Scientist: How does a small helical binder grip a surface where greasy side chains lie among acidic and basic ones? That is the problem posed by this MYND-type domain-containing protein from Auriculariales sp. MPI-PUGE-AT-0066.

The target sequence is: MSLSSRPDTMLFTLIEQFEELYMCGGPSCLRRAEELEKPLRKCQRCRLLRYCSTDCQLEGWNWQQSPHKITCKMIPRFTAILGNVNETHGHIDNVSERIYRAVEDAGVSWHDGDLVATALSKLIFLREAIERT

The 75-residue starting minibinder is: MMTKKEYKKMVKKLIKFFRAERRLERYKRKYGNKPTPKARKIRRAYREAYREMKEAIKSPYGRDIYDFFYRVDNQ

This is the structural model for those sequences.
């Protein structure tokens, strides 16, 4: 199995999980839209991360541990690829092969895929580390 | 053979474990090992997530997911 060498099948799950959280991407905020009682604004560049304010967006952009400025332009390339294979059914290895081929055909780096997967994971895990009262 | 749906469920179980671990660690850092009702709830959630994680990593798919998340969590 070659899944361990690239985050191909994990990426679409991480993107889905991130969308389900519906939370501000500011590392000091991470509040869900329902907790803020207002909608969040999507980053116009990546169309995935959402923010409750410009301050939170700037914080995420320059976040020392995983700055969004590094991954922002990478994300649309992966979401486009994953959207094209979204209707693939059956065995996970077949999904992986289709994603792998699409990434290779598009000339997209798996190093970039790792960075995107890492960035989303860090935000998802960080939310539980921040106490909210 | 593992379906796409089963794989997504496995990823969610691994996410659940790493989130439960962080919640437990945060609580212990702030309140110590005091046996409060909240501490029991958090520890119970951790034990359940741990159990599900141990089952998931018997699969090479689960082991790969775990190793990636472990690396991310320890950066």
């Amino acid at each position: 199995m070659s899944l361990s060498s690239r985050p191909d099948t994990m990426l679409f799950t991480l993107i889905e999980q991130f969308e389900e959280l519906y939370m501000c991407g500011g590392p000091s905020c991470l509040r869900r839209a329902e907790e803020l009682e207002k909608p969040l604004r999507k980053c116009q560049r990546c169309r995935l991360l959402r923010y409750c304010s410009t301050d939170c967006q700037l914080e995420g952009w320059n976040w020392q541990q995983s700055p969004h400025k590094i991954t922002c332009k990478m994300i649309p390339r992966f979401t486009a690829i994953l959207g094209n294979v979204n209707e693939t059914h059956g065995h996970i290895d077949n999904v992986s092969e289709r994603i792998y081929r699409a990434v290779e055909d598009a000339g997209v780096s798996w190093h970039d895929g790792d960075l995107v997967a890492t960035a989303l994971s860090k935000l998802i895990f960080l939310r539980e580390a921040i106490e909210r009262t | 053979m593992m379906t796409k749906k089963e794989y997504k469920k496995m990823v969610k179980k691994l996410i659940k474990f790493f989130r439960a671990e962080r919640r437990l660690e945060r609580y212990k850092r702030k309140y110590g090992n005091k046996p409060t009702p909240k501490a029991r709830k958090i520890r119970r959630a951790y034990r359940e997530a741990y159990r599900e994680m141990k089952e998931a990593i018997k699969s090479p798919y689960g082991r790969d997911i775990y190793d990636f998340f472990y690396r991310v969590d320890n950066q």

Colleague: Every structure and outcome here is computed; none is measured. Each step is compared with the reference, the best design so far. Mutated residues are the binder's, and their partners are the target's.

Scientist: Take Met1Gly + Arg23Val. Met1 rests on the target's His91, and Arg23 forms a salt bridge with Glu128. Is the predicted effect on affinity enhancing, neutral or detrimental?

Colleague: Detrimental, so the start remains the reference. Both replacements only graze the target, and losing the bridge may be costly in this setting.

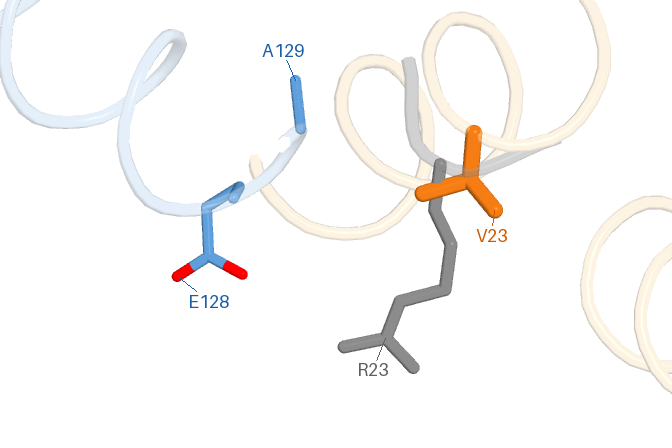
Arg23Val near target Glu128 and Ala129, with the old side chain gray, the new one orange and target residues blue. Throughout, dashed lines are the polar contacts of just the one model drawn; a bond that most other predictions lack is treated as absent in the text.

Scientist: Next is Phe18Trp + Tyr61Trp + Ile65Pro + Asp73Tyr. Phe18 meets Phe125, which Asp73 brushes; Tyr61 touches Ile92 and hydrogen-bonds to Asp93; Ile65 meets Met10. Is complex formation predicted to be favoured?

Colleague: Strongly disfavoured, with no reliable placement on the target. Proline could disrupt the binder's third helix, though no mutation is isolated.

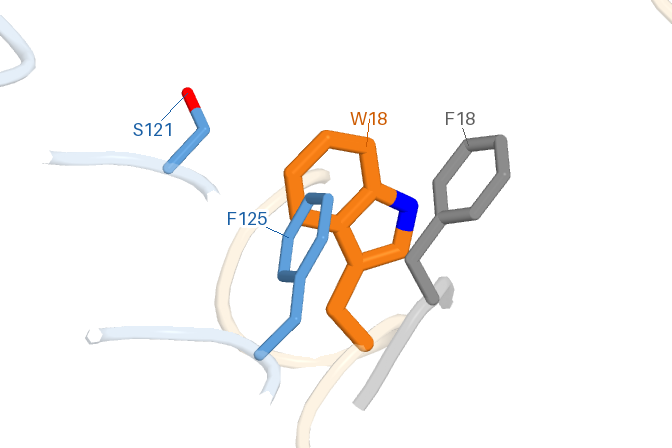
Phe18Trp, overlaid on the earlier pose, near target Ser121 and Phe125.

Scientist: Tell me whether Met1Arg + Val11Ala + Arg26Tyr + Asp64His affects modelled binding. Met1 touches His91, Val11 contacts Met10 and Thr13, Arg26 lies along Ala129 to Glu131, and Asp64 skims Ser4.

Colleague: It seems to: predicted binding weakens sharply, and the pose is uncertain. Alanine may leave a gap over Met10.

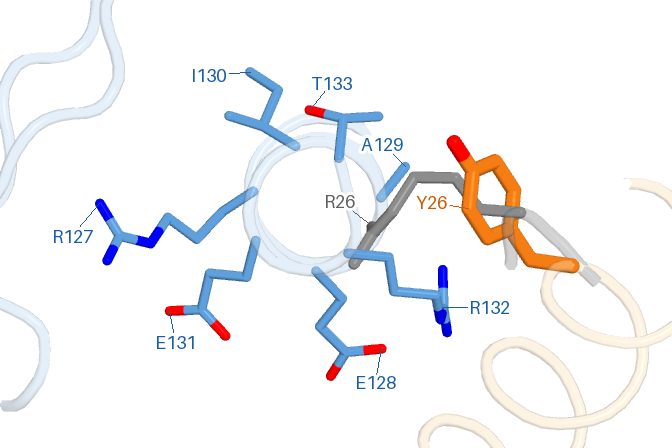
Arg26Tyr beside target Arg127 to Thr133.

Scientist: How would you classify Ile15Thr + Val72Ala? Ile15 meets Gln17, while Val72 nestles among Thr118, Ser121, Lys122 and Phe125.

Colleague: Very detrimental to predicted affinity, with no dependable complex. Both mutations remove nonpolar surface, probably loosening the fit of the first and third helices.

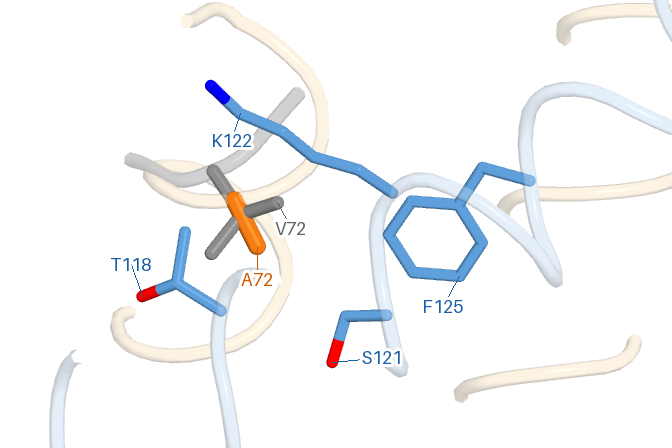
Val72Ala, overlaid on the earlier pose, among target Thr118, Ser121, Lys122 and Phe125.

Scientist: Does Lys8Pro + Tyr31Ile + Asp64Ser + Phe68Tyr favour the complex? Lys8 touches Thr13 and pairs with Glu16, Tyr31 grazes Glu131, Asp64 grazes Ser4, and Phe68 covers Met10 and Ala117.

Colleague: It is heavily disfavoured in the prediction, which settles on no clear arrangement. A helical proline and a hydroxyl on a greasy patch are both plausible causes.

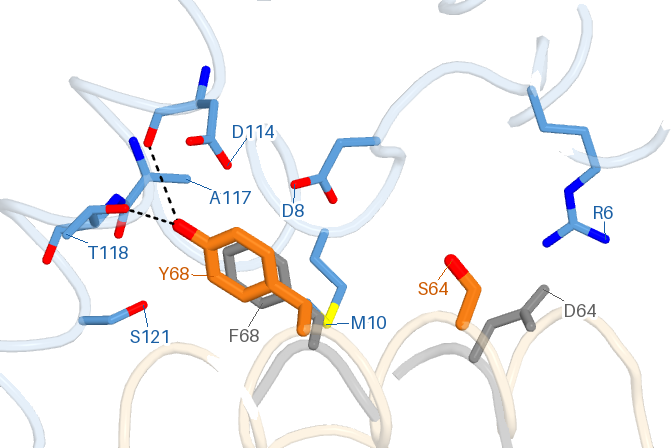
Phe68Tyr + Asp64Ser near target Met10, Asp114 and Ala117.

Scientist: Does Tyr7Leu + Arg23Lys + Ile65Val + Arg71Ile affect binding? Tyr7 hydrogen-bonds to Thr9 and touches Ile92, Ile65 meets Met10, and Arg23 and Arg71 pair with Glu128 and Asp114 respectively.

Colleague: Apparently: modelled binding falls steeply, leaving no trustworthy pose. Leucine cannot make the hydrogen bond, nor isoleucine the salt bridge, and such losses may add up.

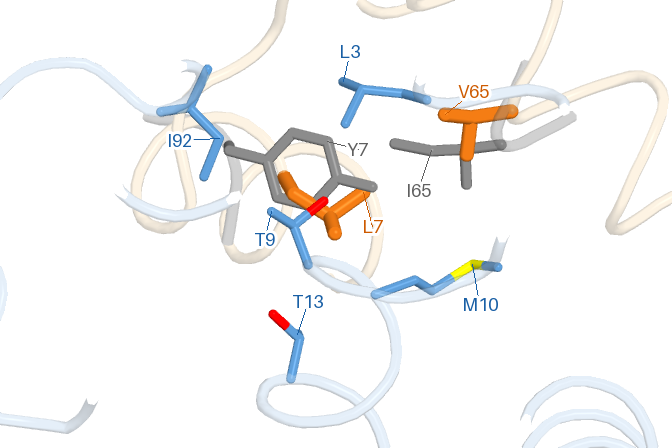
Tyr7Leu + Ile65Val, overlaid on the earlier pose, near target Thr9, Met10 and Ile92.

Scientist: Classify Tyr61Leu + Phe68Leu + Gln75His. Tyr61 contacts Ile92 and Asp93, Phe68 covers Met10 and Ala117, and Gln75 hydrogen-bonds to Lys122.

Colleague: Severely detrimental to computed affinity, and the placement is unresolved. Leucine offers Asp93 no polar partner and may cover Met10 less fully than a ring.

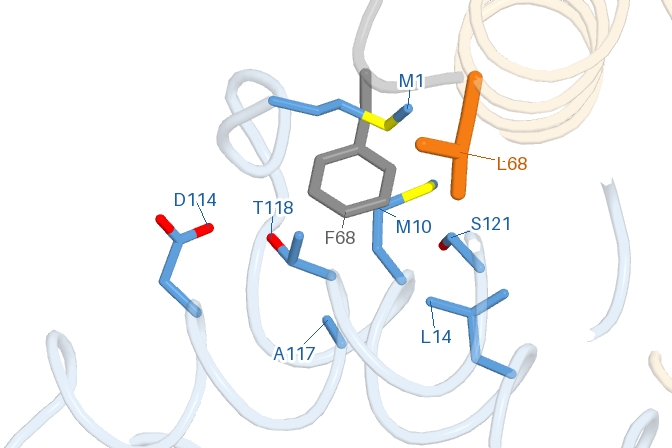
Phe68Leu near target Met10, Leu14 and Ala117.

Scientist: Is association favoured by Met1Tyr + Ile15Glu + Arg19Ile + Arg22Lys? Met1 touches His91, Ile15 Gln17, and Arg22 Phe125. Arg19 pairs with Glu128 but sits near the like-charged Arg127.

Colleague: It is predicted to be greatly disfavoured, with no convincing pose. Glu15 may bring an unwelcome charge into a snug contact.

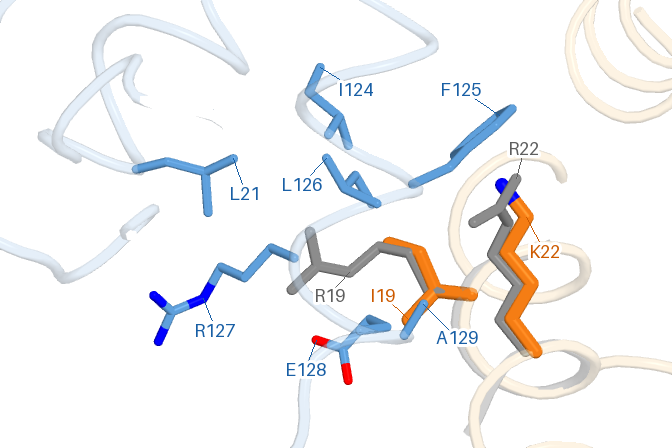
Arg19Ile + Arg22Lys, overlaid on the earlier pose, near target Phe125, Arg127 and Glu128.

Scientist: Tell me whether Met2Val + Val11Glu + Arg26His matters. Met2 makes backbone hydrogen bonds with His91 and Ile92, Val11 contacts Met10 and Thr13, and Arg26 borders Ala129 to Glu131.

Colleague: It seems to: expected binding drops greatly, and no firm pose emerges. Burying glutamate against Met10 is one likely cost.

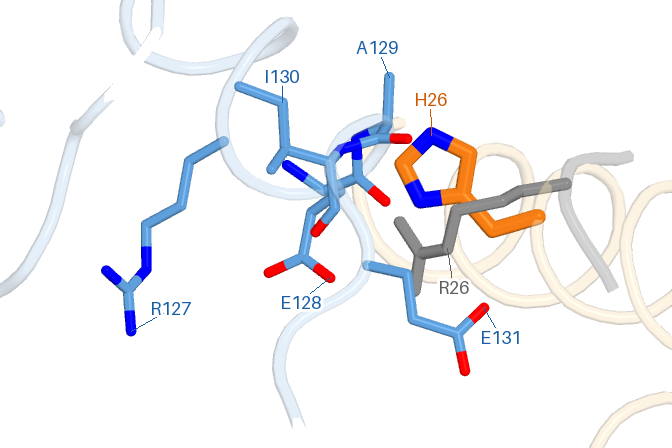
Arg26His, overlaid on the earlier pose, beside target Arg127 to Glu131.

Scientist: How does Met1Gly + Arg19Ala + Arg29Ala rate? Met1 touches His91, Arg19 lies by Glu128 and Arg127, and Arg29 has no lasting partner.

Colleague: Enhancing for predicted affinity, and this becomes the reference. Gly1 only brushes His91, and Ala29 stays free. Ala19 fits against Glu128 and Ala129, and the binder's Ile15 gains Ile124. Relieved repulsion and a closer fit may outweigh the lost salt bridge.

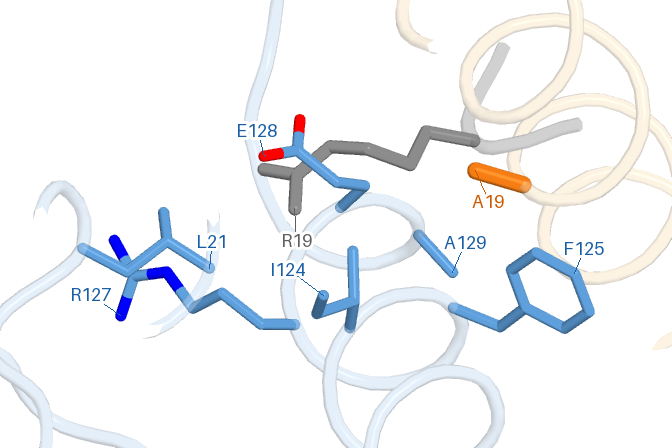
Arg19Ala near target Arg127, Glu128 and Ala129.

Scientist: Is the complex favoured by Asp64Glu + Phe68Met? Asp64 now rests against Ser4, and Phe68 still covers Met10 and Ala117.

Colleague: Strongly disfavoured in the model, without a credible pose. Every variant replacing Phe68 fares badly, suggesting that its plain ring matters, although it never changes alone.

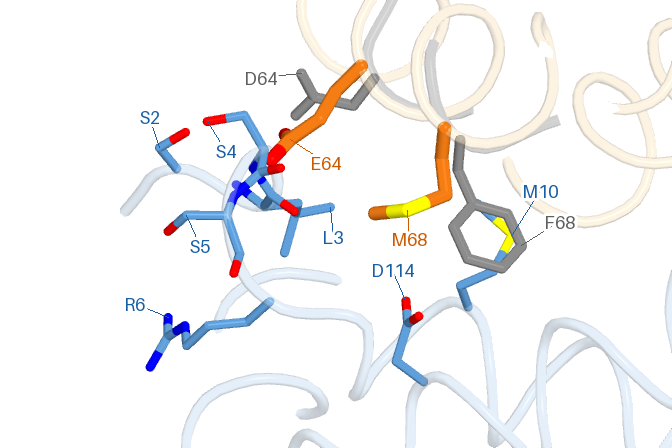
Phe68Met + Asp64Glu, overlaid on the earlier pose, near target Ser4, Ser5 and Met10.

Scientist: Does Lys4Tyr + Arg23Val affect binding? Lys4 pairs with Glu16 and touches Ile92; Arg23 now just skims Ala129 and Glu131.

Colleague: It seems to: predicted binding improves, and both are carried forward. Tyr4 settles among Thr9, Phe12, Thr88, Ile92 and Val95, hydrogen-bonding to Thr13 and, through its backbone, Gly90. Its ring probably fills this pocket better than lysine. Val23 meets Ala129, and unlike in the first step, there is no salt bridge here to sacrifice.

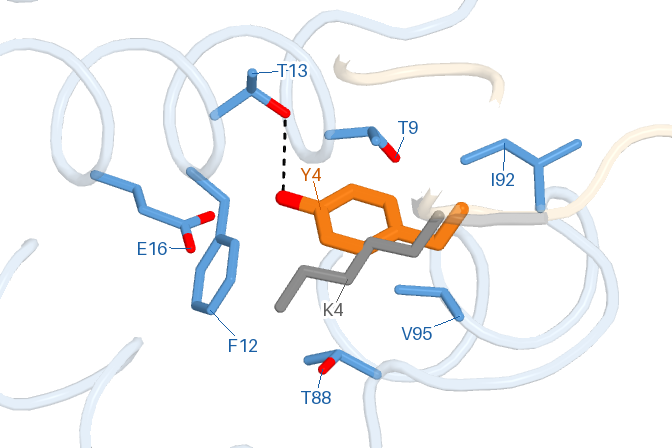
Lys4Tyr among target Phe12, Thr13, Ile92 and Val95.

Scientist: Classify Gly1Asp + Val23Phe + Asp64Thr. Gly1 grazes His91, Val23 touches Ala129, and Asp64 brushes Ser4, Ser5 and Met10.

Colleague: Neutral for computed affinity, so the reference stands. Thr64 hydrogen-bonds to Ser4's backbone, while Asp1 and Phe23 make only glancing contact. Small gains and losses may cancel.

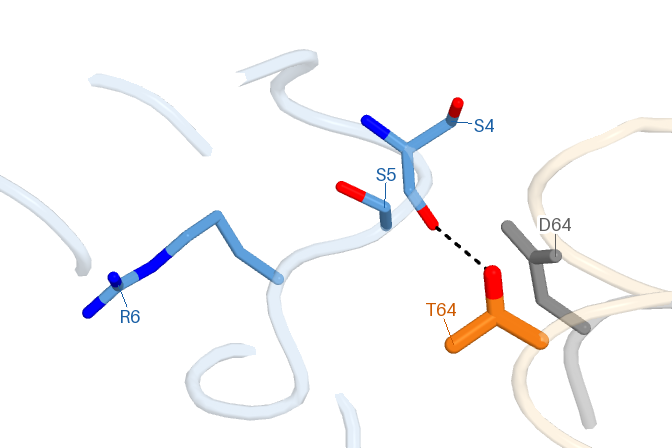
Asp64Thr beside target Ser4, Ser5 and Arg6.

Scientist: Is association favoured by Lys16His + Arg26Asn + Ala45Asp + Ser59Thr? Lys16 lies against the like-charged Arg132, Arg26 grazes Leu126, and the others have no steady partners.

Colleague: Favoured in the prediction, giving a new reference. His16 hydrogen-bonds to Arg132, and Asp45, on the second helix, forms a salt bridge with it. Asn26 and Thr59 make no lasting contact. Turning repulsion into attraction probably helps, though credit cannot be divided.

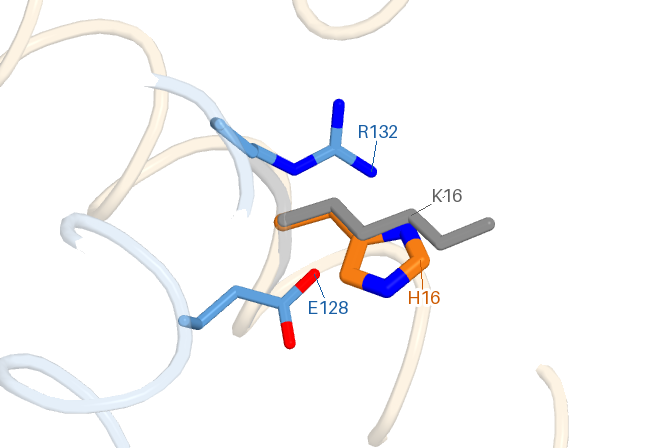
Lys16His near target Glu128 and Arg132.

Scientist: Tell me whether Lys12Glu + Ala19Met + Val72Gly affects binding. Lys12 touches Gln17 and pairs with Glu20, Ala19 meets Glu128 and Ala129, and Val72 contacts Thr118, Lys122 and Phe125.

Colleague: It seems to: modelled binding weakens greatly. Met19 reaches Phe125, but Glu12 loses the bridge, Gly72 loses its contacts, and the binder's Phe18 and Phe69 release Phe125 and Leu14 respectively. The hydrophobic centre appears to loosen.

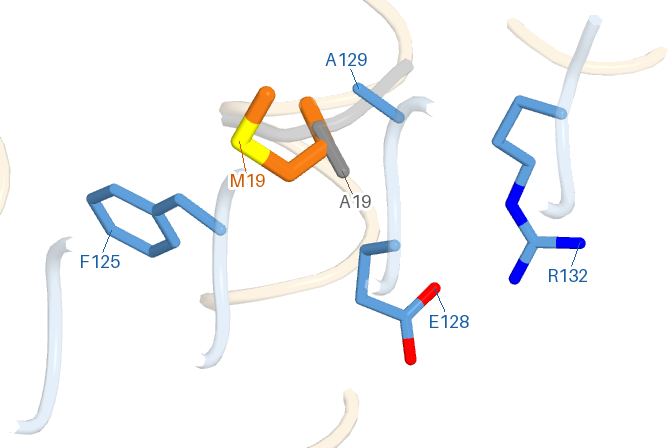
Ala19Met near target Phe125, Glu128 and Ala129.

Scientist: How do you classify Met2Glu + Lys8Tyr + Val23Leu + Phe69Tyr? Met2 rests on Ile92, Lys8 pairs with Glu16, Val23 meets Ala129 and Arg132, and Phe69 contacts Met10, Leu14 and Phe125.

Colleague: Very detrimental to predicted affinity. Tyr8 trades its bridge for a hydrogen bond to Glu20, and Leu23 shifts toward Thr133. Glu2 keeps only its backbone bond, and Tyr69 loses Leu14 and Phe125. Added polarity probably suits these greasy spots poorly.

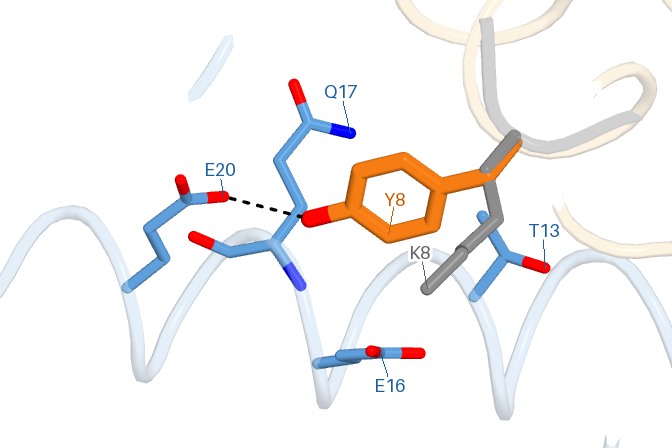
Lys8Tyr near target Thr13, Glu16, Gln17 and Glu20.

Scientist: Does Glu6Asp + Glu21Arg + Tyr61Lys + Arg71Lys favour the complex? Neither glutamate has a steady partner, Tyr61 contacts Ser4, Ile92 and Asp93, and Arg71 pairs with Asp114.

Colleague: Predicted formation is essentially unaffected, and the reference stays. Lys61 touches Ile92 and bridges to Asp93, while Lys71 retains Asp114. The lysines seem to preserve both roles.

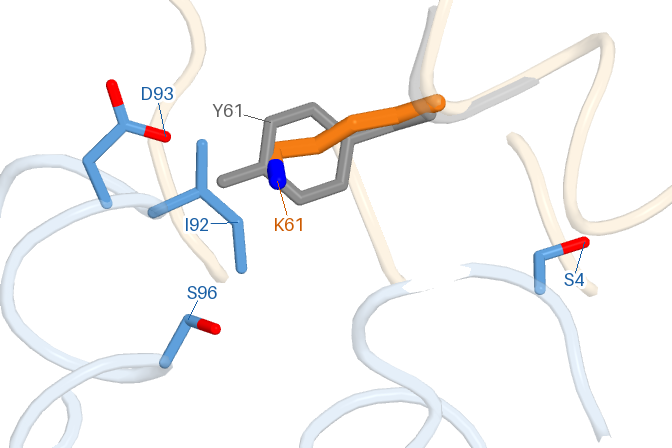
Tyr61Lys near target Ser4, Ile92 and Asp93.

Scientist: Does Gly1His + Tyr7Phe + Phe18Leu + Val23Ala affect binding? Gly1 grazes His91, Tyr7 lies over Thr9, Met10 and Ile92 and hydrogen-bonds to Met10's backbone, Phe18 meets Phe125, and Val23 touches Ala129 and Arg132.

Colleague: It seems to: computed binding weakens. His1 gains contact with His91 and Leu18 keeps Phe125, but Phe7 lacks the hydrogen bond and Ala23 loses Ala129. The missing hydroxyl and smaller side chains may share the blame.

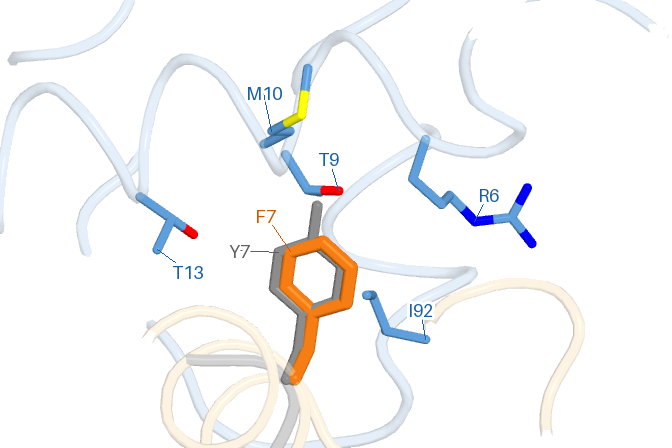
Tyr7Phe near target Thr9, Met10 and Ile92.

Scientist: Which design is best overall?

Colleague: The one carrying Met1Gly + Lys4Tyr + Lys16His + Arg19Ala + Arg23Val + Arg26Asn + Arg29Ala + Ala45Asp + Ser59Thr. Its modelled interface is confident, and it is predicted to bind far better than the start.

Its sequence is: GMTYKEYKKMVKKLIHFFAAERVLENYKAKYGNKPTPKARKIRRDYREAYREMKEAIKTPYGRDIYDFFYRVDNQ

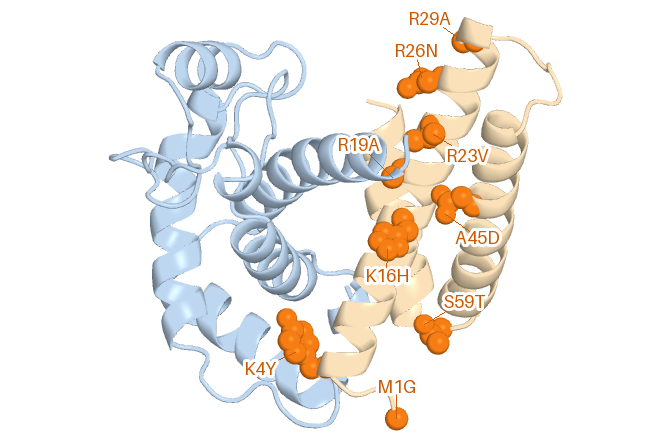
The final complex, with the target pale blue, the binder pale orange and side chains that differ from the start as orange spheres.

Scientist: So what does this target want?

Colleague: The predictions favour a hydrophobic centre, with the binder's Val11, Ile15, Phe18, Ile65, Phe68, Phe69 and Val72 covering the surface around the target's Met10, Thr13, Leu14 and Phe125. Near the target's Ile92, they favour binder Tyr4 and Tyr7, which combine rings with hydrogen bonds.

Around the rim, they favour matched partners: binder Lys8 and Lys12 for target Glu16 and Glu20, tyrosine or lysine at 61 for Asp93, a positive charge at 71 for Asp114, and His16 and Asp45 for Arg132. Compact Ala19 and Val23 suit the target's Ala129.

They disfavour helical prolines, smaller or more polar side chains in the centre, and positive charges beside the target's Arg127 and Arg132. Since mutations always come in groups, each individual preference remains an inference.